Side-chain swaps in a nanobody against a YjbQ family protein

The target is a YjbQ family protein from Methanosarcina sp.

Target sequence: MPVETREISVTAKEDCGIVNITEMVSEEVENSKIRSGTVTVFCIGSTGAITTMEFELNLSKDVEETLNELIPLNKDYHHHKTWGDFNGGSHLRSLIVGPSLTVPFVEKKLTLGTWQQIVYINFDRIKKVRKIVLQIIGEF

Starting nanobody, numbered sequentially along the chain: EVQLVESGGGLVQAGGSLRLFCAASGFTVSDYDIAWLRQAPGKRREWVALINPVGKKNYADSVKDRFTISRDNAKNTVSLQMNSLKPEDTAIYFCARKDDVIPPLWGQGTQVTVSS

Modelled complex:
Amino acid sequence: MPVETREISVTAKEDCGIVNITEMVSEEVENSKIRSGTVTVFCIGSTGAITTMEFELNLSKDVEETLNELIPLNKDYHHHKTWGDFNGGSHLRSLIVGPSLTVPFVEKKLTLGTWQQIVYINFDRIKKVRKIVLQIIGEF
Amino acid sequence: EVQLVESGGGLVQAGGSLRLFCAASGFTVSDYDIAWLRQAPGKRREWVALINPVGKKNYADSVKDRFTISRDNAKNTVSLQMNSLKPEDTAIYFCARKDDVIPPLWGQGTQVTVSS
């Protein structure tokens, strides 16, 4: 089964920056030789996440406010004793949301819903350029 | 070659001061979290101070207001100014490069001994 691996670079603001990467993923699928299959979208690093959401400003605010309530970044987590980077909440958010997802595509089109966008979320305490691996597997 | 080398350790009386240095080769210190950790005899290694790529500094509660971490990008070094030293600060001090993607890089350590 053919496999193509691509990388994209995405920058997002610290703490809960959300970037719609749907077009970037779609472009890499379109530029591949694979016509139908799956693309795995994987965030390299343990303080970022990949998921889907409706990408609009009010929901983005709700995401940040909800995460601040459930997993506050300024809480003194046990992890801070390891390195002192004060990113324990960043790691917890990442492992709960998840670093990857797989999206099917048919005839070069991602099988997303109308309001469903692929997003990268930066939970780290700094603005960061993040590498995201796109692994495309399928048939010509 | 990628490495970290600590220096500046020694014997000092309580209340005194000492400055540690961490010299990096093979990578740029401002691209990573750089931390100081210490290990006292019979104890686990504990974090002391950290400076991140944008220059934010964090300190363990036990050393806050006494220790200062600094970065010199021109010399590619990180330093730890230690003031008002106490006998409980006696330890081997290590610097480390921390990153989300690659394994941590450790120096060999430098001994600090604080006599009462």
């Amino acid at each position: 089964m053919p496999v193509e691996t691509r990388e994209i670079s995405v920058t997002a603001k610290e703490d809960c920056g959300i970037v719609n990467i749907t077009e970037m993923v779609s472009e890499e699928v379109e530029n591949s030789k694979i016509r139908s299959g799956t693309v795995t979208v994987f965030c390299i690093g343990s303080t970022g996440a990949i998921t889907t959401m409706e990408f609009e400003l009010n929901l983005s605010k709700d995401v940040e406010e909800t995460l601040n309530e459930l997993i506050p970044l300024n809480k003194d987590y046990h992890h801070h004793k390891t390195w002192g980077d004060f990113n324990g909440g960043s790691h917890l958010r990442s492992l709960i949301v998840g670093p990857s997802l797989t999206v099917p595509f048919v005839e070069k089109k991602l099988t997303l819903g109308t309001w469903q966008q692929i997003v990268y979320i930066n939970f780290d305490r700094i603005k960061k350029v993040r590498k995201i691996v796109l692994q495309i597997i399928g048939e010509f | 070659e990628v490495q970290l080398v600590e220096s500046g350790g020694g014997l000092v009386q309580a209340g005194g001061s000492l400055r540690l240095f961490c010299a990096a080769s093979g990578f740029t210190v401002s691209d990573y979290d750089i931390a100081w950790l210490r290990q006292a005899p019979g104890k686990r290694r504990e974090w002391v101070a950290l400076i991140n790529p944008v220059g934010k500094k964090n300190y363990a509660d036990s050393v806050k207001d006494r220790f200062t971490i600094s970065r010199d990008n021109a010399k590619n070094t990180v330093s730890l100014q230690m003031n008002s030293l106490k006998p409980e600060d006696t330890a081997i001090y290590f610097c480390a490069r921390k990153d989300d993607v690659i394994p941590p890089l450790w120096g060999q350590g430098t001994q600090v001994t604080v006599s009462s």

All structures and outcomes here are computer predictions, untested by experiment.

1. Q: What does N58M/V101T, in the binder's CDR2 and CDR3, do to the starting design?

A: Predicted affinity is lower. N58 hydrogen-bonds to the backbone of target G84 and rests against F86, while binder V101 touches target I44. Methionine cannot make that hydrogen bond, and threonine adds polarity, but the variant has no reliable placement and neither swap can be singled out.

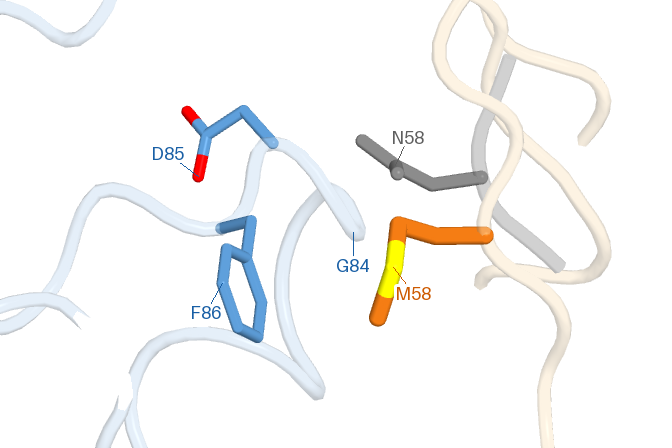
N58M beside target G84, D85 and F86, with the old side chain gray, the new one orange and target residues blue. Throughout, dashed lines are the polar contacts of just the one model drawn; a bond that most other predictions lack is treated as absent in the text.

2. Q: How does N58E fare on its own?

A: The calculation disfavors it. Glutamate lacks the amide donor that asparagine can offer target G84 and brings negative charge near target D85. Either could matter, though the new contacts are uncertain.

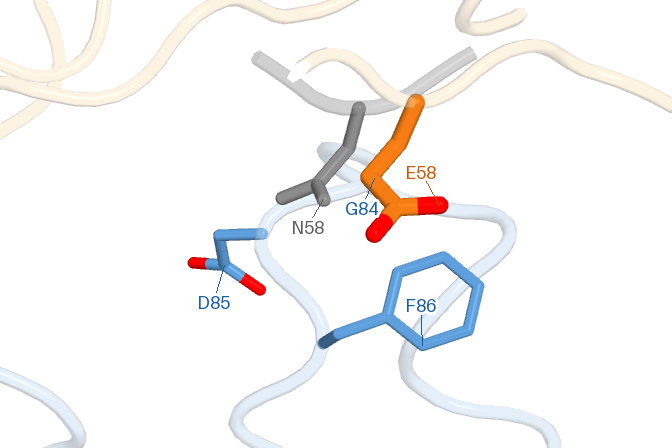
N58E with target G84, D85 and F86.

3. Q: What follows from L50N/K98V, in CDR2 and CDR3?

A: The pair is predicted to strengthen binding and becomes the best design so far. L50 lay against target W83, G84 and D85; N50 keeps the G84 contact and hydrogen-bonds to the W83 backbone. V98 gives up lysine's salt bridge to target D85 but still meets W83. Elsewhere, binder D100 gains hydrogen bonds to the backbone of target S46 and T47, and binder A96 loosens from W83. The gain may come from matching polar groups to backbone and a nonpolar group to the ring.

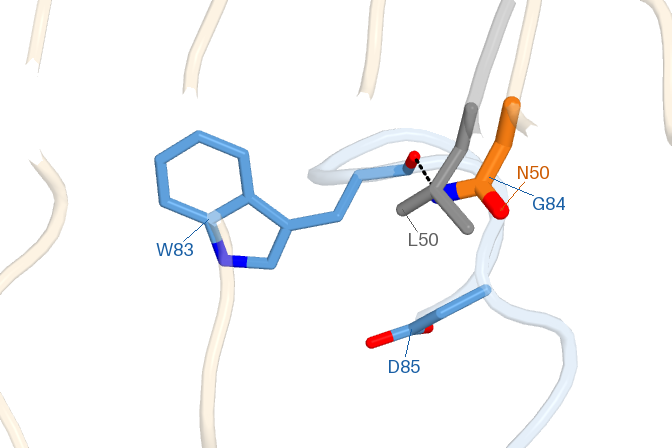
L50N with target W83, G84 and D85.

4. Q: With N50 and V98 retained, what is the effect of A35D/A96V, in CDR1 and CDR3?

A: The predicted effect is strongly negative. Both alanines only graze target W83, and the variant finds no dependable pose. A charge beside the ring or crowding by valine could be responsible.

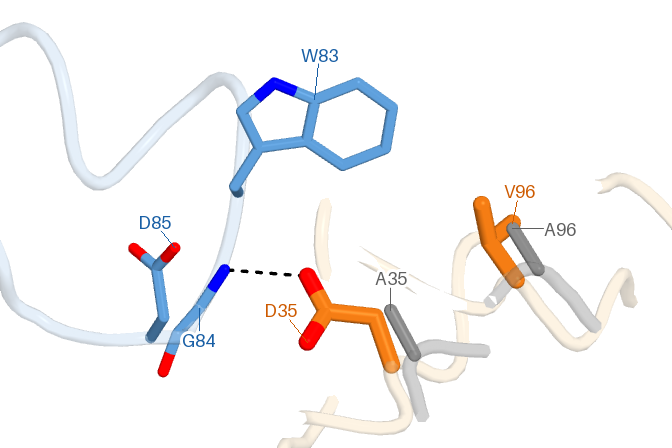
A35D/A96V with target W83, G84 and D85.

5. Q: What happens with N52R in CDR2?

A: Predicted affinity is much lower. N52 just brushes target I126, so that contact explains little. A long, charged arginine may fit poorly here, but its position is unresolved.

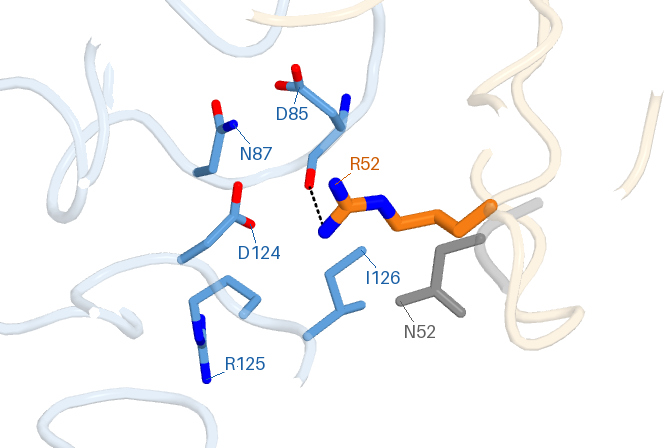
N52R with target D85, N87, D124, R125 and I126.

6. Q: How does the CDR3 swap P104R compare?

A: It is far inferior by the score. P104 sits against target W83, and with arginine the complex is no longer reliably modelled. Proline probably supplies both a compact nonpolar surface and a restraint on the loop.

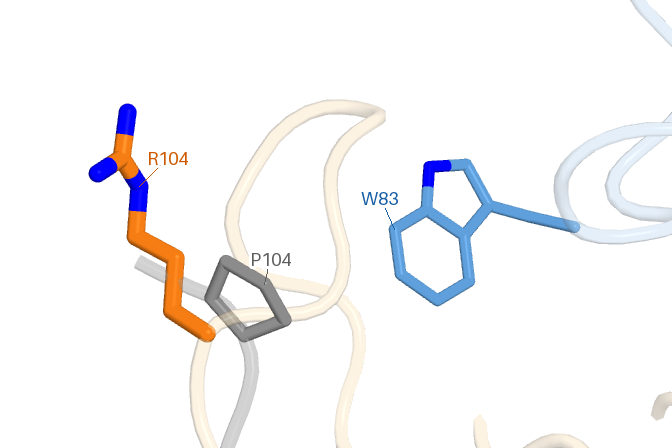
P104R, laid onto the earlier design's pose, with target W83.

7. Q: What about P53E/P104N, in CDR2 and CDR3?

A: This variant is predicted to weaken binding greatly. The binder's prolines contact target I126 and W83, respectively. Both replacements are more polar and flexible, which plausibly suits neither hydrophobic partner, although no clear pose emerges to show it.

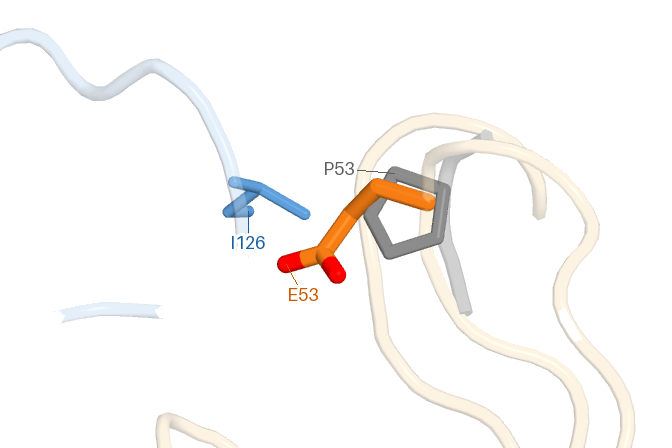
P53E, laid onto the earlier design's pose, with target I126.

8. Q: Where does V98Y/P104A, both in CDR3, leave the design?

A: It is heavily disfavored by the calculation. Both original residues touch target W83. Tyrosine may crowd the ring while alanine covers less of it; with the docking uncertain, their shares cannot be separated.

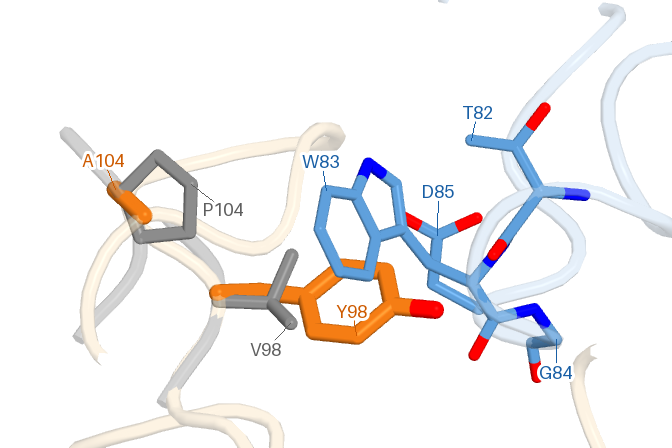
V98Y/P104A, laid onto the earlier design's pose, with target T82, W83, G84 and D85.

9. Q: What does P53A do alone?

A: Predicted affinity drops, and the binder's placement becomes doubtful. Alanine is nonpolar too, so the result suggests that proline's shape against target I126, or its stiffening of CDR2, matters.

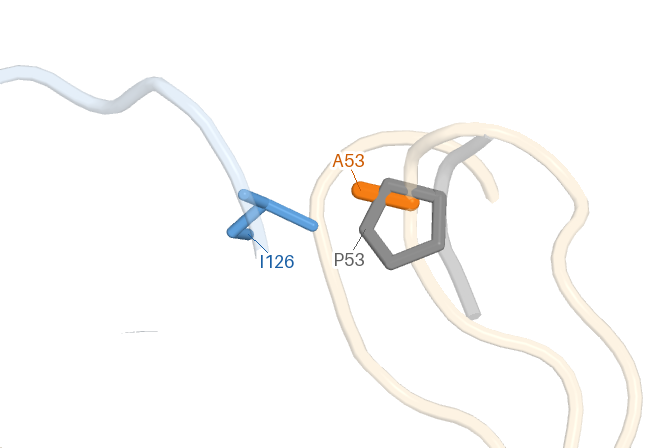
P53A with target I126.

10. Q: What comes of V98K, which restores the starting lysine?

A: The predicted effect is large and negative. Lysine paired with target D85 in the starting design, yet alongside binder N50 it yields no trustworthy pose. Valine against target W83 therefore appears important in this background, and L50N without it does not reproduce the earlier gain.

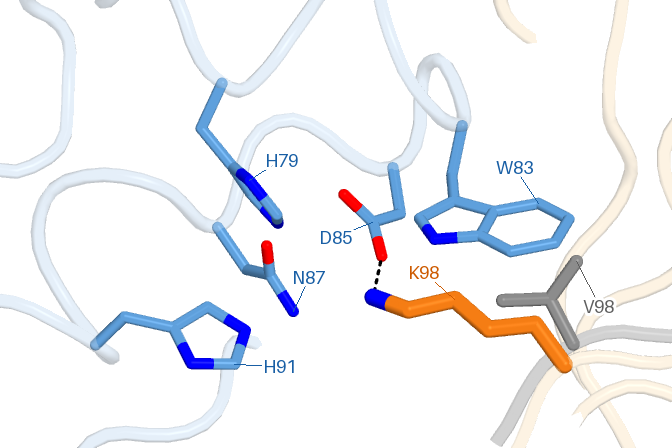
V98K with target H79, W83, D85, N87 and H91.

11. Q: How is V98D/P104S judged?

A: By the score, it is much inferior. Two nonpolar neighbors of target W83 turn polar, and the aspartate may also repel target D85. These are inferences, since the variant's contacts cannot be established.

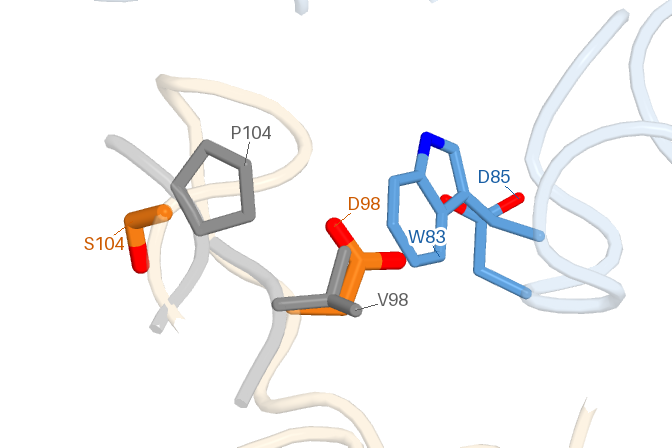
V98D/P104S with target W83 and D85.

12. Q: What is the result of D33E in CDR1?

A: Binding is predicted to weaken sharply. Binder D33 already lies near the like-charged target D85. A longer acid might worsen the repulsion or crowd the site, but the modelled complex is too uncertain to tell.

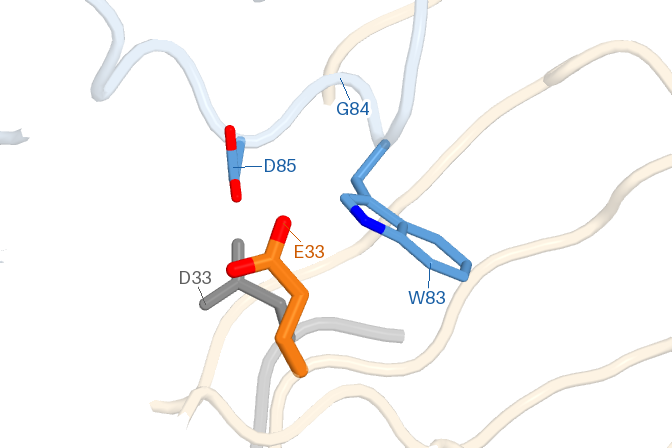
D33E with target W83, G84 and D85.

13. Q: What does the calculation make of N50Q/P104A?

A: It strongly disfavors the pair and settles on no firm pose. N50 hydrogen-bonds to the backbone of target W83 and touches G84, and glutamine's extra carbon may misplace the amide. Losing P104 from the W83 ring could also account for the result.

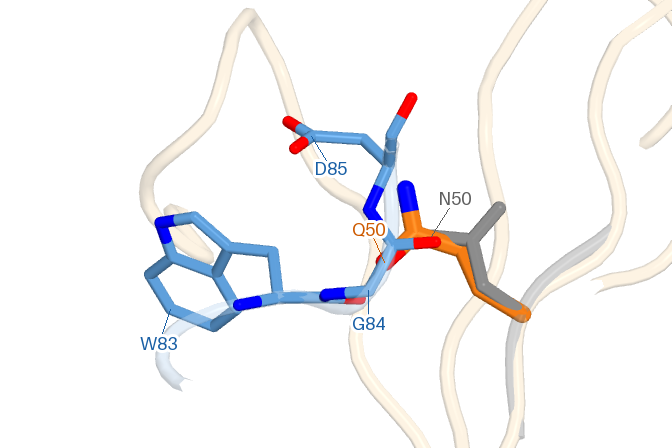
N50Q, laid onto the earlier design's pose, with target W83, G84 and D85.

14. Q: How does A96Y/V98G perform?

A: Predicted affinity falls steeply. A96 hardly reaches target W83, whereas V98 rests on it. Tyrosine may be too large for its site, and glycine removes the valine's contact surface altogether. No credible pose distinguishes these explanations.

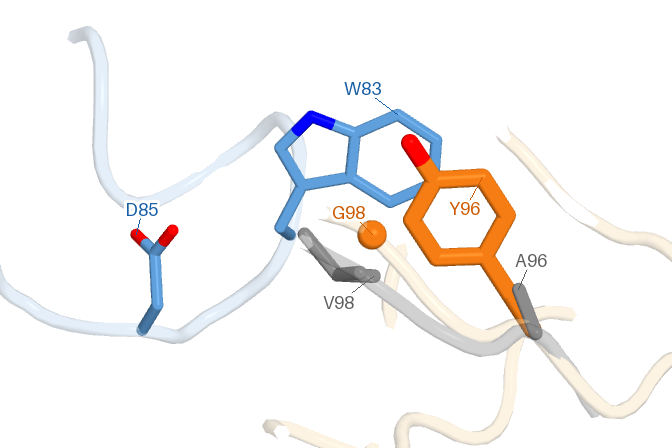
A96Y/V98G, laid onto the earlier design's pose, with target W83 and D85.

15. Q: What does I34T/V101S, in CDR1 and CDR3, bring?

A: Predicted affinity is much higher, making this the best design so far. Binder position 34 has no lasting target contact before or after. S101 touches target I44 as valine did, and neighboring D100 gains a contact with target G45. The smaller serine may let CDR3 settle closer, or T34 may act through the binder's fold. The modest contact change does not explain so large a gain, and neither swap is tested alone.

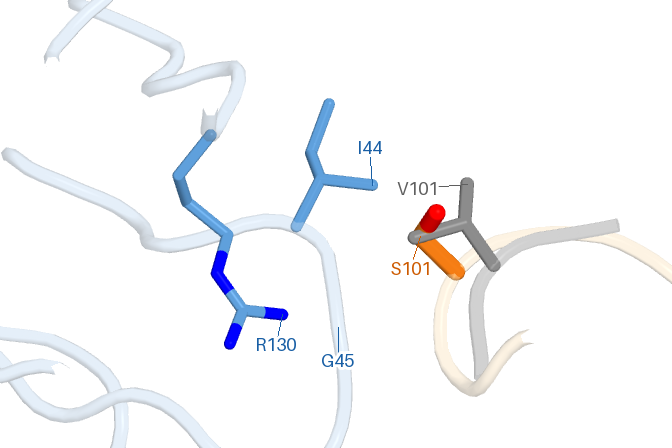
V101S with target I44, G45 and R130.

16. Q: With T34 and S101 carried forward, what does A35P in CDR1 do?

A: The calculation favors it, so it becomes the best design so far. Alanine only skimmed target W83, while proline presses against it. The hydrogen bond from binder N50 moves from the backbone of target W83 to that of G84, and binder N58 loses its bond to G84. Fuller nonpolar coverage of the ring probably outweighs that loss.

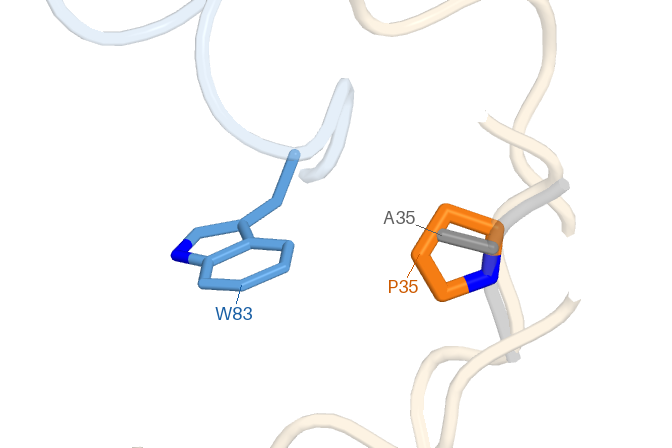
A35P with target W83.

17. Q: What is the effect of D100N in CDR3?

A: It is predicted to weaken binding. D100 forms salt bridges with target K128 and R130, hydrogen-bonds to the S46 and T47 backbone and the T47 side chain, and touches G45 and T47, despite the nearby acid D124. N100 keeps the T47 packing and side-chain bond and adds a hydrogen bond to target D124, but loses the rest. The salt bridges and backbone bonds seem worth more than relief from the repulsion.

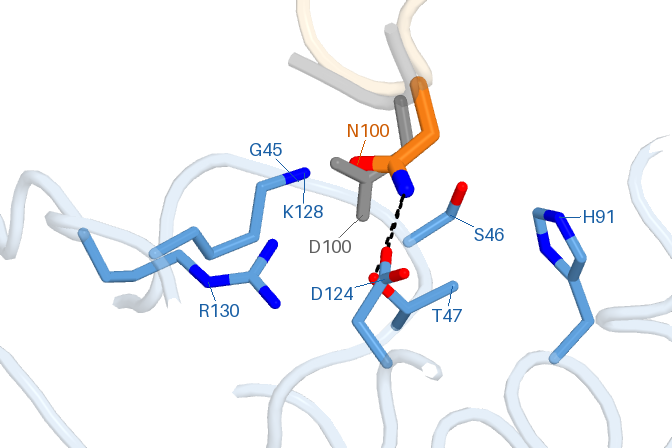
D100N with target G45, S46, T47, H91, D124, K128 and R130.

The best design overall is variant 16, carrying I34T/A35P/L50N/K98V/V101S. Its interface is confidently modelled, and its predicted affinity is far higher than that of the start.

Final sequence: EVQLVESGGGLVQAGGSLRLFCAASGFTVSDYDTPWLRQAPGKRREWVANINPVGKKNYADSVKDRFTISRDNAKNTVSLQMNSLKPEDTAIYFCARVDDSIPPLWGQGTQVTVSS

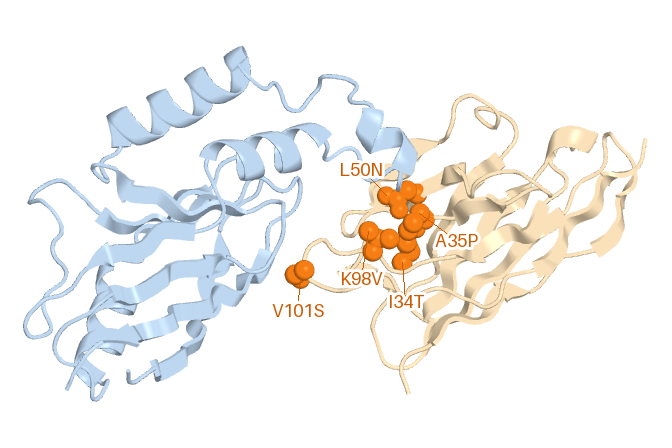
The whole final complex, with the target pale blue, the binder pale orange and side chains that differ from the start as orange spheres.

The predictions favor a close, nonpolar enclosure of target W83. Binder P35, V98 and P104 supply compact surfaces there, joined by framework L37, W47 and W106, which were never varied. W47 also touches target K81, G84 and F86 and hydrogen-bonds to the W83 backbone. Short amides suit the adjoining stretch, with binder N50 bonding to the backbone of target G84 and N58 lying against F86.

At a second patch, the predictions favor aspartate at binder position 100, where it reaches target S46, T47, K128 and R130. Binder D99 adds a salt bridge to K128. Proline at binder position 53 suits target I126, and serine at 101 beside target I44 is favored together with T34.

The calculations argue against neutralizing binder D100, lengthening D33, putting arginine at 52 or glutamate at 58, and replacing P53 or P104. Variants that bring charged or bulky side chains around target W83, or strip away V98, are also disfavored, although many of those swaps were tested only in pairs.